# A nanobody against Regulator of ribonuclease activity B

A tryptophan sits in a strand near the C-terminus of our target, Regulator of ribonuclease activity B from Balneolaceae. The site around it spans a sheet and neighboring helices, and the binder is a 126-residue nanobody. Every structure and outcome here is a computed prediction, untested by experiment.

Target sequence: MKRSENINQEVVNNITRFGGDLDEERPVDFFLYFPSEYAAVQVEVELINLRFYTEVRYDELTEDWGLFANKKMNVTTERLEDIGNWMEQLANKYGGQYDGWGTVI

Starting nanobody: EVQLLESGGGLVQAGDSLRLSCAASGRTLSIRAMGWFRQAPGKEREFVAAIRRFGGPTYYADSVKGRFTISRDNAKNTVYLQMNSLKPEDTAIYYCAASTPRYGYFYNVAGTYDYWGQGTQVTVSS

Numbering runs sequentially along each chain, without an antibody scheme. The nanobody's CDR3 pairs its backbone with the target strand carrying that tryptophan, W101, while CDR2 lies across the sheet near target F31, R57 and F68. Each round edits the working design, initially this nanobody, and is judged against it.

## Round 1: Y105->L

What happens when leucine replaces this CDR3 tyrosine?

Prediction: The modelled interface is about as good as before, and the edit is set aside. Tyrosine makes backbone hydrogen bonds with target W101 and T103. Leucine keeps the T103 bond and touches target G102, while binder R102 takes up pairing with W101. The ring appears dispensable.

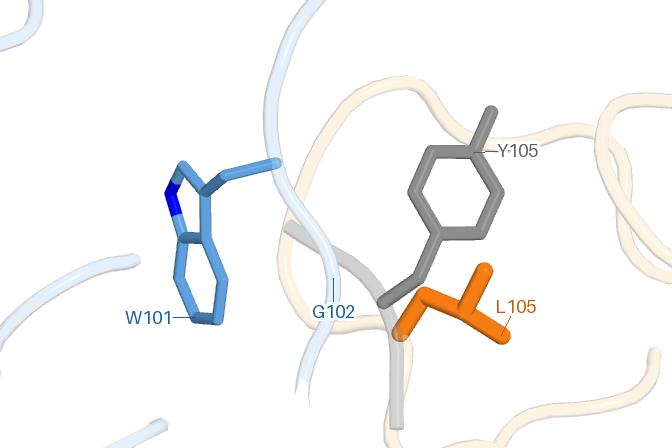
Y105->L beside target W101 and G102, with the old side chain gray, the new one orange and target residues blue. In every panel, a dashed line is a polar contact in that particular model; the text goes by what most predictions agree on, which may be fewer bonds.

## Round 2: R32->H + Y107->M

How do histidine in CDR1 and methionine in CDR3 fare together?

Prediction: The calculation disfavors the pair, which is dropped. Binder R32 forms a salt bridge with target D99, and Y107 rests against target F31, G102, T103 and V104. The variant has no reliable pose, so we cannot say which contacts survive or which edit matters.

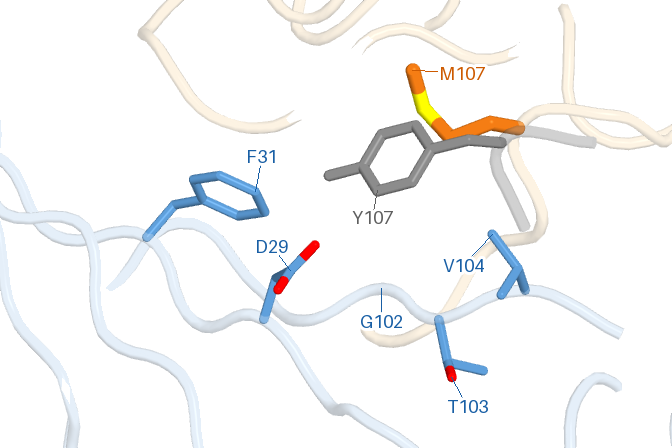
Y107->M with target D29, F31 and G102 through V104.

## Round 3: R53->K + N108->L

What follows from lysine in CDR2 and leucine in CDR3?

Prediction: A predicted loss, and neither edit stays. Binder R53 forms salt bridges with target D59 and D64, while N108 hydrogen-bonds to the backbone of target I105. Lysine keeps the charge and leucine gives up the amide, but the pose is too uncertain to separate their effects.

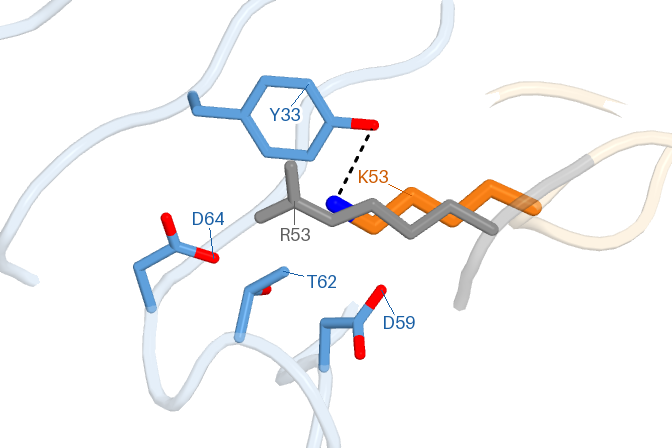
R53->K with target Y33, D59, T62 and D64.

## Round 4: G104->Q + Y107->Q

What do two glutamines do in CDR3?

Prediction: The modelled interaction gets weaker, so both are discarded. Position 104 only grazes the target with either residue. Q107 keeps the backbone bond to target T103 but loses tyrosine's packing against F31 and the paired strand, a plausible cost, though the edits are not separated.

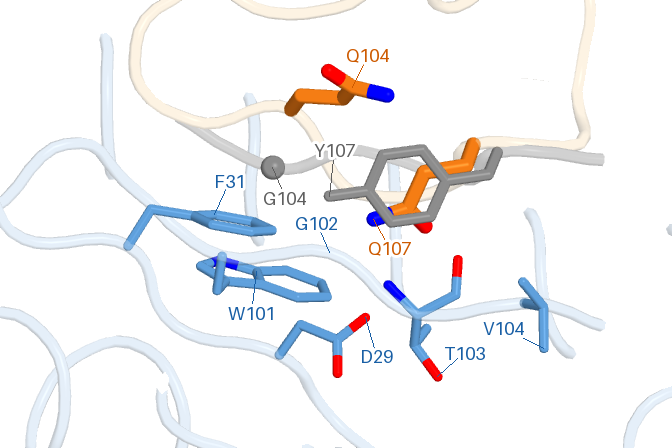
G104->Q + Y107->Q with target F31 and W101 through V104.

## Round 5: R32->M + F54->M

And methionine in both CDR1 and CDR2?

Prediction: The modelled interface deteriorates, and the working design stands. Uncharged M32 loses the salt bridge to target D99, as does the unedited binder R52. M54 still reaches target R57 and G66 but lacks the ring's contacts with Y33, D59 and F68. Either edit could be responsible.

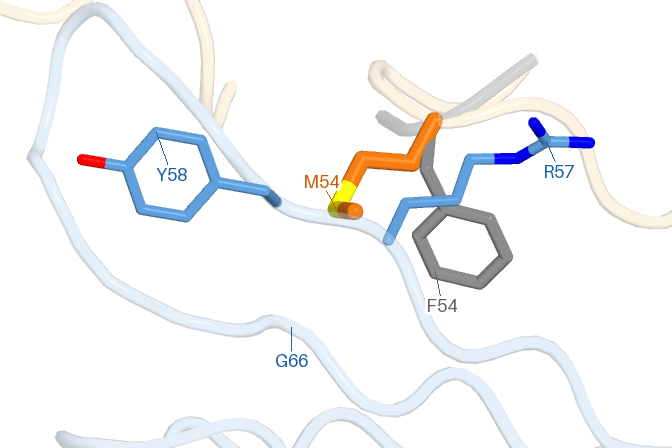
F54->M near target R57, Y58 and G66, with the old binder superimposed on the new pose.

## Round 6: N108->Y

How does an aromatic ring do in place of this CDR3 amide?

Prediction: Tyrosine is disfavored by the calculation and is not kept. Asparagine nestles against target V104 and bonds to the I105 backbone. Tyrosine probably cannot reproduce that short polar reach, although no dependable pose emerges to confirm this.

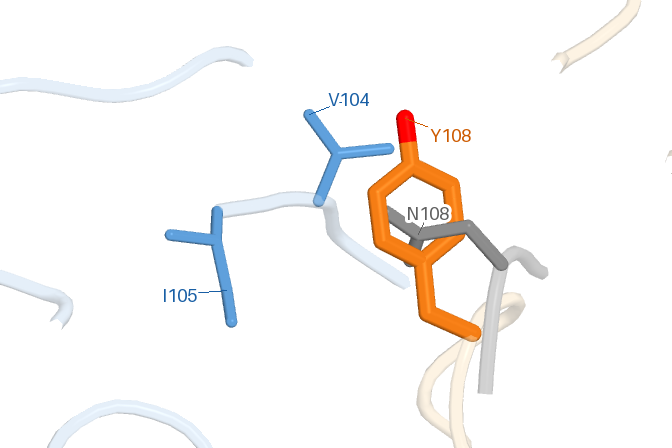
N108->Y beside target V104 and I105.

## Round 7: N108->L

What about leucine there, on its own?

Prediction: The predicted loss is large, and N108 stays. Leucine is close to asparagine in size, but its side chain cannot hydrogen-bond to target I105. The pose is again uncertain, yet both replacements suggest that the amide matters. This edit could also account for the loss in round 3.

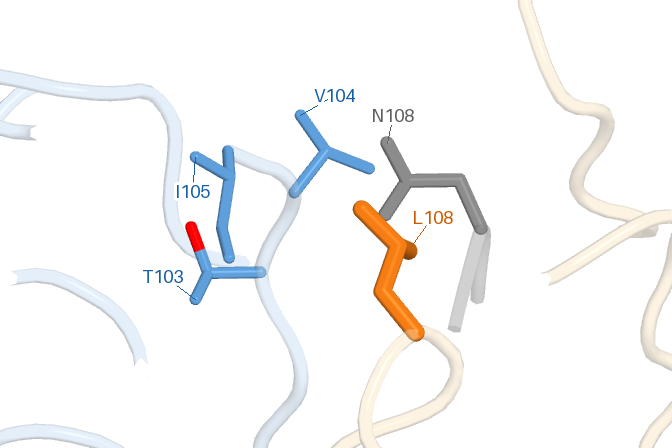
N108->L beside target T103, V104 and I105.

## Round 8: Y107->L

How does leucine compare with tyrosine at this CDR3 position?

Prediction: The modelled interaction weakens, so tyrosine remains. Leucine keeps the backbone bond to target T103 and touches V104, but no longer covers F31 or G102. Hydrophobicity alone seems insufficient, perhaps because a broad, flat ring better fills the space over a glycine.

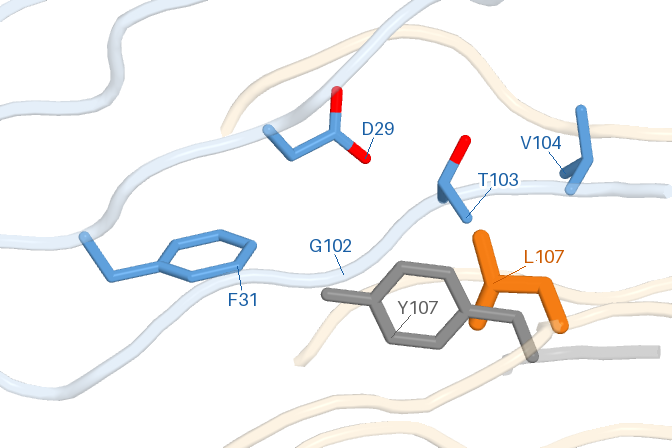
Y107->L with target D29, F31 and G102 through V104.

## Round 9: Y107->D

What does aspartate do in the same place?

Prediction: The calculation strongly disfavors it, and it is dropped. No trustworthy pose results. We can infer that a short carboxylate covers little of target F31 and V104, and that nearby target D29 may repel it.

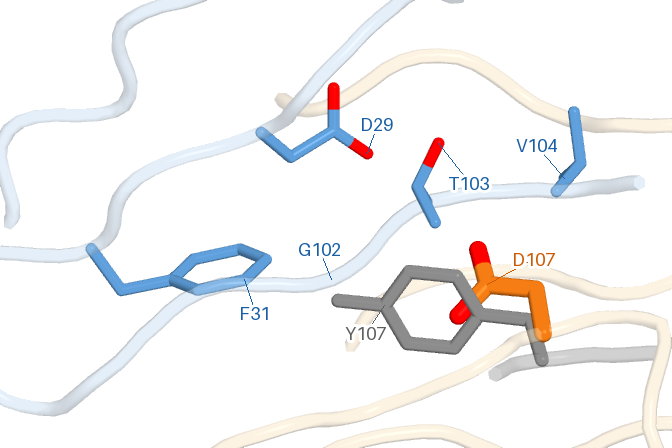
Y107->D with target D29, F31 and G102 through V104.

## Round 10: R102->K

What comes of exchanging one positive residue for another in CDR3?

Prediction: The modelled interface is essentially level, and R102 stays. Arginine only brushes target D99, whereas lysine lies against it and bonds to the backbone of target Y98. Meanwhile binder R53 loses its salt bridge to target D59, so the changes may cancel.

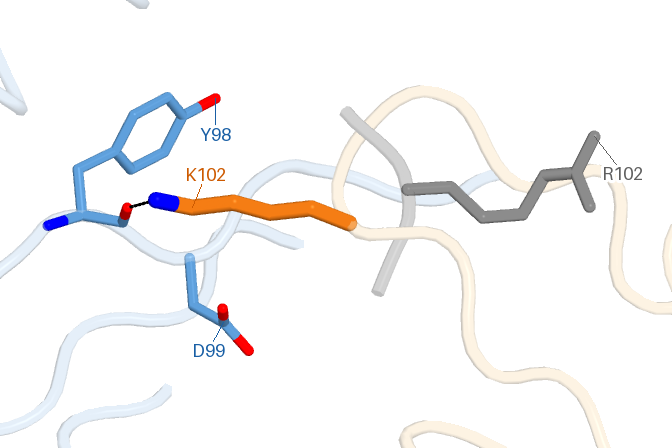
R102->K beside target Y98 and D99.

## Round 11: Y103->R

What if this CDR3 tyrosine becomes arginine?

Prediction: A predicted gain, and R103 enters the working design. Tyrosine touches target S4, I7 and Y98. Arginine keeps the I7 contact and the pairing with target W101, adding a hydrogen bond from its backbone to that residue. Nearby target E88 may suit the positive charge, but no salt bridge appears at this stage.

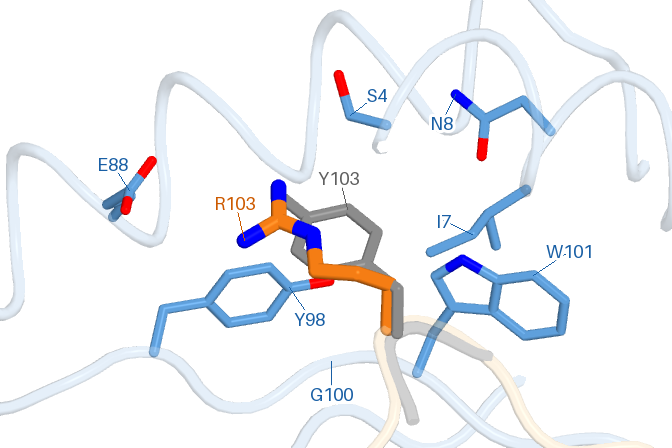
Y103->R with target S4, I7, E88, Y98 and W101.

## Round 12: T100->G + F106->Y

How does CDR3 respond to a glycine and an added hydroxyl?

Prediction: The modelled interface improves, and both edits carry forward. Position 100 makes no lasting target contact with either residue. Y106 keeps phenylalanine's contacts with target V11, W101, T103 and I105, and trades N14 and I15 for I7. The ring may sit better, or glycine may ease the loop's shape; we cannot divide the credit.

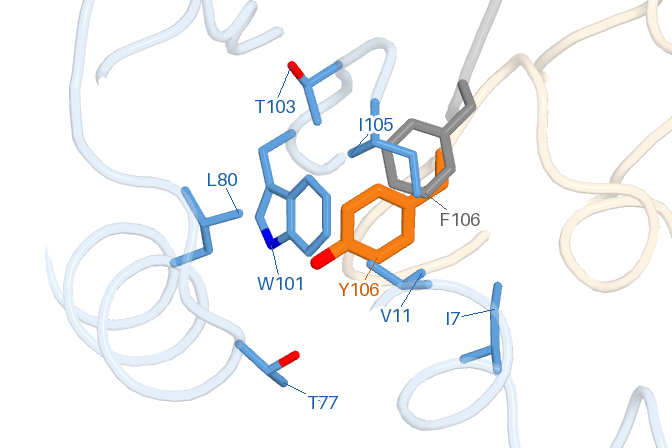
F106->Y with target I7, V11, T77, W101, T103 and I105.

## Round 13: R103->G

What happens without a side chain at 103?

Prediction: The modelled interaction gets weaker, and R103 is retained. In the current working design, arginine forms a salt bridge with target E88, hydrogen-bonds to N85 and leans on Y98. Glycine preserves only the bonds to target W101, suggesting that the side chain's reach to the helix adds to the backbone pairing.

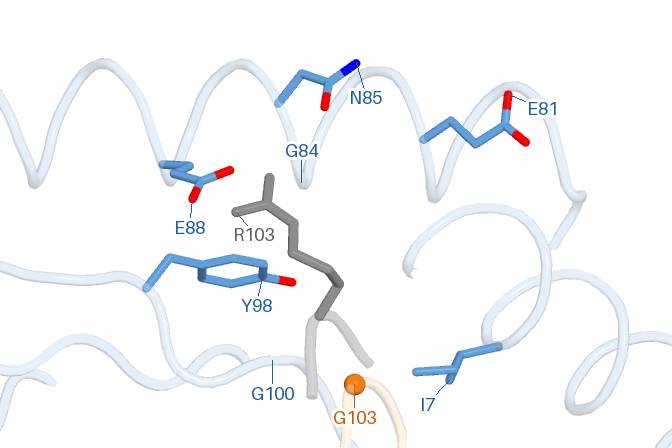
R103->G with target N85, E88 and Y98.

## Round 14: Y107->H

How does a different ring fare at 107?

Prediction: The modelled interface deteriorates sharply, so Y107 stays. Histidine keeps the backbone bond to target T103 and touches G102, but loses the packing against T103 and V104. Its smaller, more polar ring apparently covers too little of the strand.

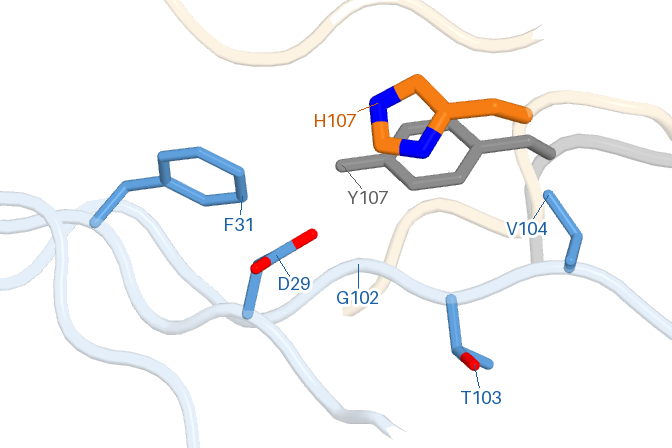
Y107->H with target D29, F31 and G102 through V104.

## Round 15: R103->F + Y106->N

What if CDR3 gains a ring at 103 and gives one up at 106?

Prediction: A large predicted loss, and both edits are dropped. The pose shifts. F103 touches target S4 but forfeits the polar links to N85 and E88. N106 hydrogen-bonds to target V11 and N14 while leaving I7, W101 and T103. The new bonds seem not to compensate, though neither edit is isolated.

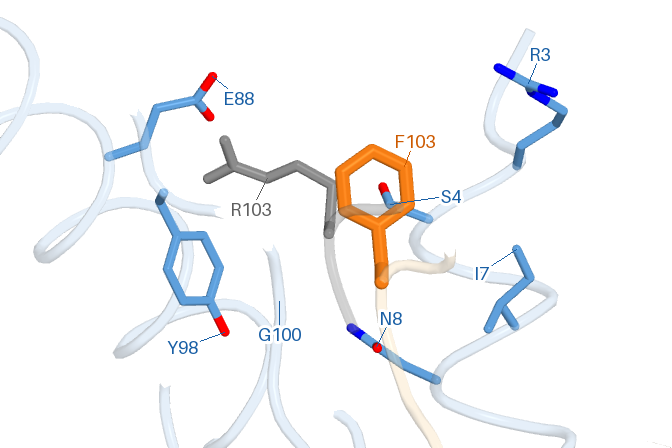
R103->F with target S4, I7, E88 and Y98.

## Round 16: F54->L + Y107->R

What results from leucine in CDR2 with arginine in CDR3?

Prediction: The pair is heavily disfavored by the calculation and is discarded. L54 keeps phenylalanine's contact with target D59 and adds Y33. R107 forms a salt bridge with target D29 but leaves G102. The pose shifts, and binder Y59 loses target V104. An attractive charge pair does not guarantee a better overall fit.

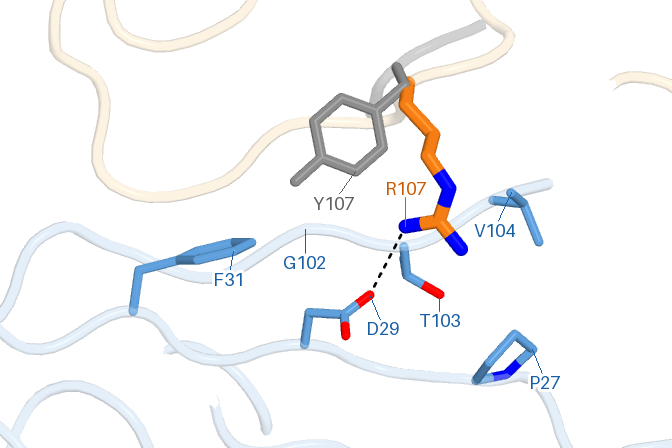
Y107->R with target D29, F31 and G102 through V104.

## Round 17: G55->L

What does a side chain do where CDR2 has a glycine?

Prediction: The modelled interaction gets stronger, and L55 joins the working design. Glycine hardly reaches target E55 and R57, whereas leucine settles against R57, G66 and F68. It probably fills unused space over the sheet, burying nonpolar surface.

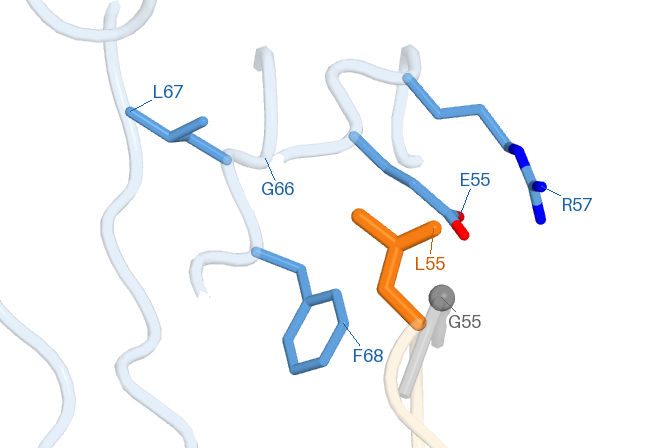
G55->L with target E55, R57, G66 and F68.

## Round 18: A33->V + Y105->L

How does valine in CDR1 combine with leucine in CDR3?

Prediction: The calculation favors the pair, and both are kept. Position 33 has no persistent target contact, and 105 pairs with target W101 and T103 as before. Elsewhere, binder Y107 gains a hydrogen bond to target D29, while binder R52 loses its salt bridge to D99. These contacts do not clearly explain the gain. Y105->L is neutral in round 1, but that background differs, so valine cannot claim the credit.

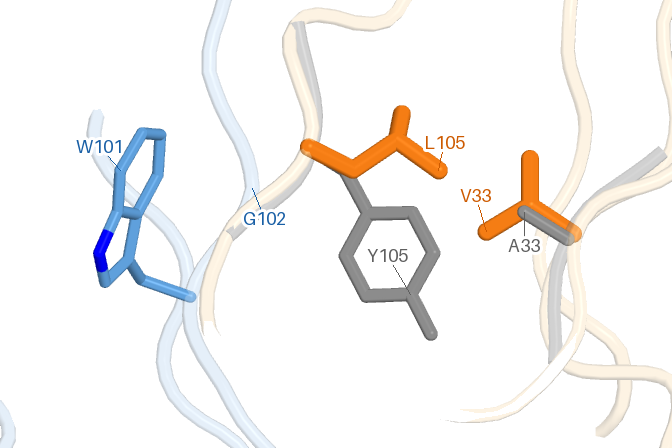
A33->V + Y105->L, in a view that includes target W101 and G102.

## What this target wants

The best design carries A33->V + G55->L + T100->G + Y103->R + Y105->L + F106->Y. The calculation favors it over the start by a wide margin and is confident of its interface.

Final nanobody: EVQLLESGGGLVQAGDSLRLSCAASGRTLSIRVMGWFRQAPGKEREFVAAIRRFLGPTYYADSVKGRFTISRDNAKNTVYLQMNSLKPEDTAIYYCAASGPRRGLYYNVAGTYDYWGQGTQVTVSS

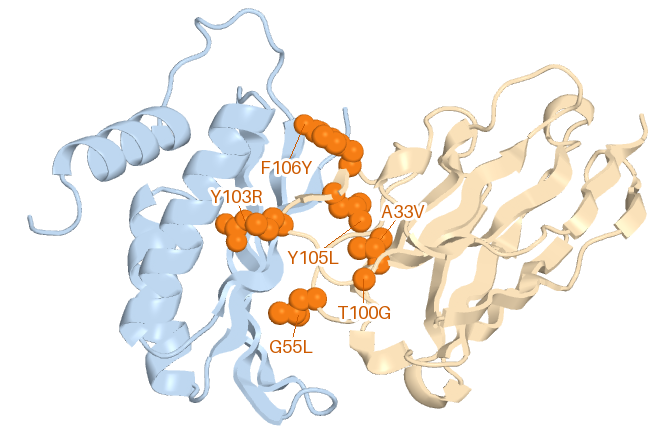
The whole final complex, with the target pale blue, the binder pale orange and side chains that differ from the start as orange spheres.

The predictions favor a CDR3 whose backbone pairs with target W101 and T103, with well-matched side chains along it. Binder 103 suits arginine, reaching target N85 and E88. Binder 107 prefers tyrosine, covering target G102 through V104 and bonding to D29, and 108 prefers asparagine, bonding to the I105 backbone. Tyrosine at 106 lies against target W101 and I105 and bonds to T77, though it is never tested alone. Positions 102 and 105 tolerate the replacements tried.

In CDR2, the predictions favor leucine at 55, over target R57 and F68. Binder F54 lies beside it, while binder R32 and R53 form salt bridges with target D99 and D59; these three change only in paired edits, so their individual worth is less certain.

The calculation argues against smaller or charged replacements at binder 107, leucine or tyrosine at 108, and removing the side chain at 103. Keeping the backbone pairing is not enough when the side chains along it lose their fit.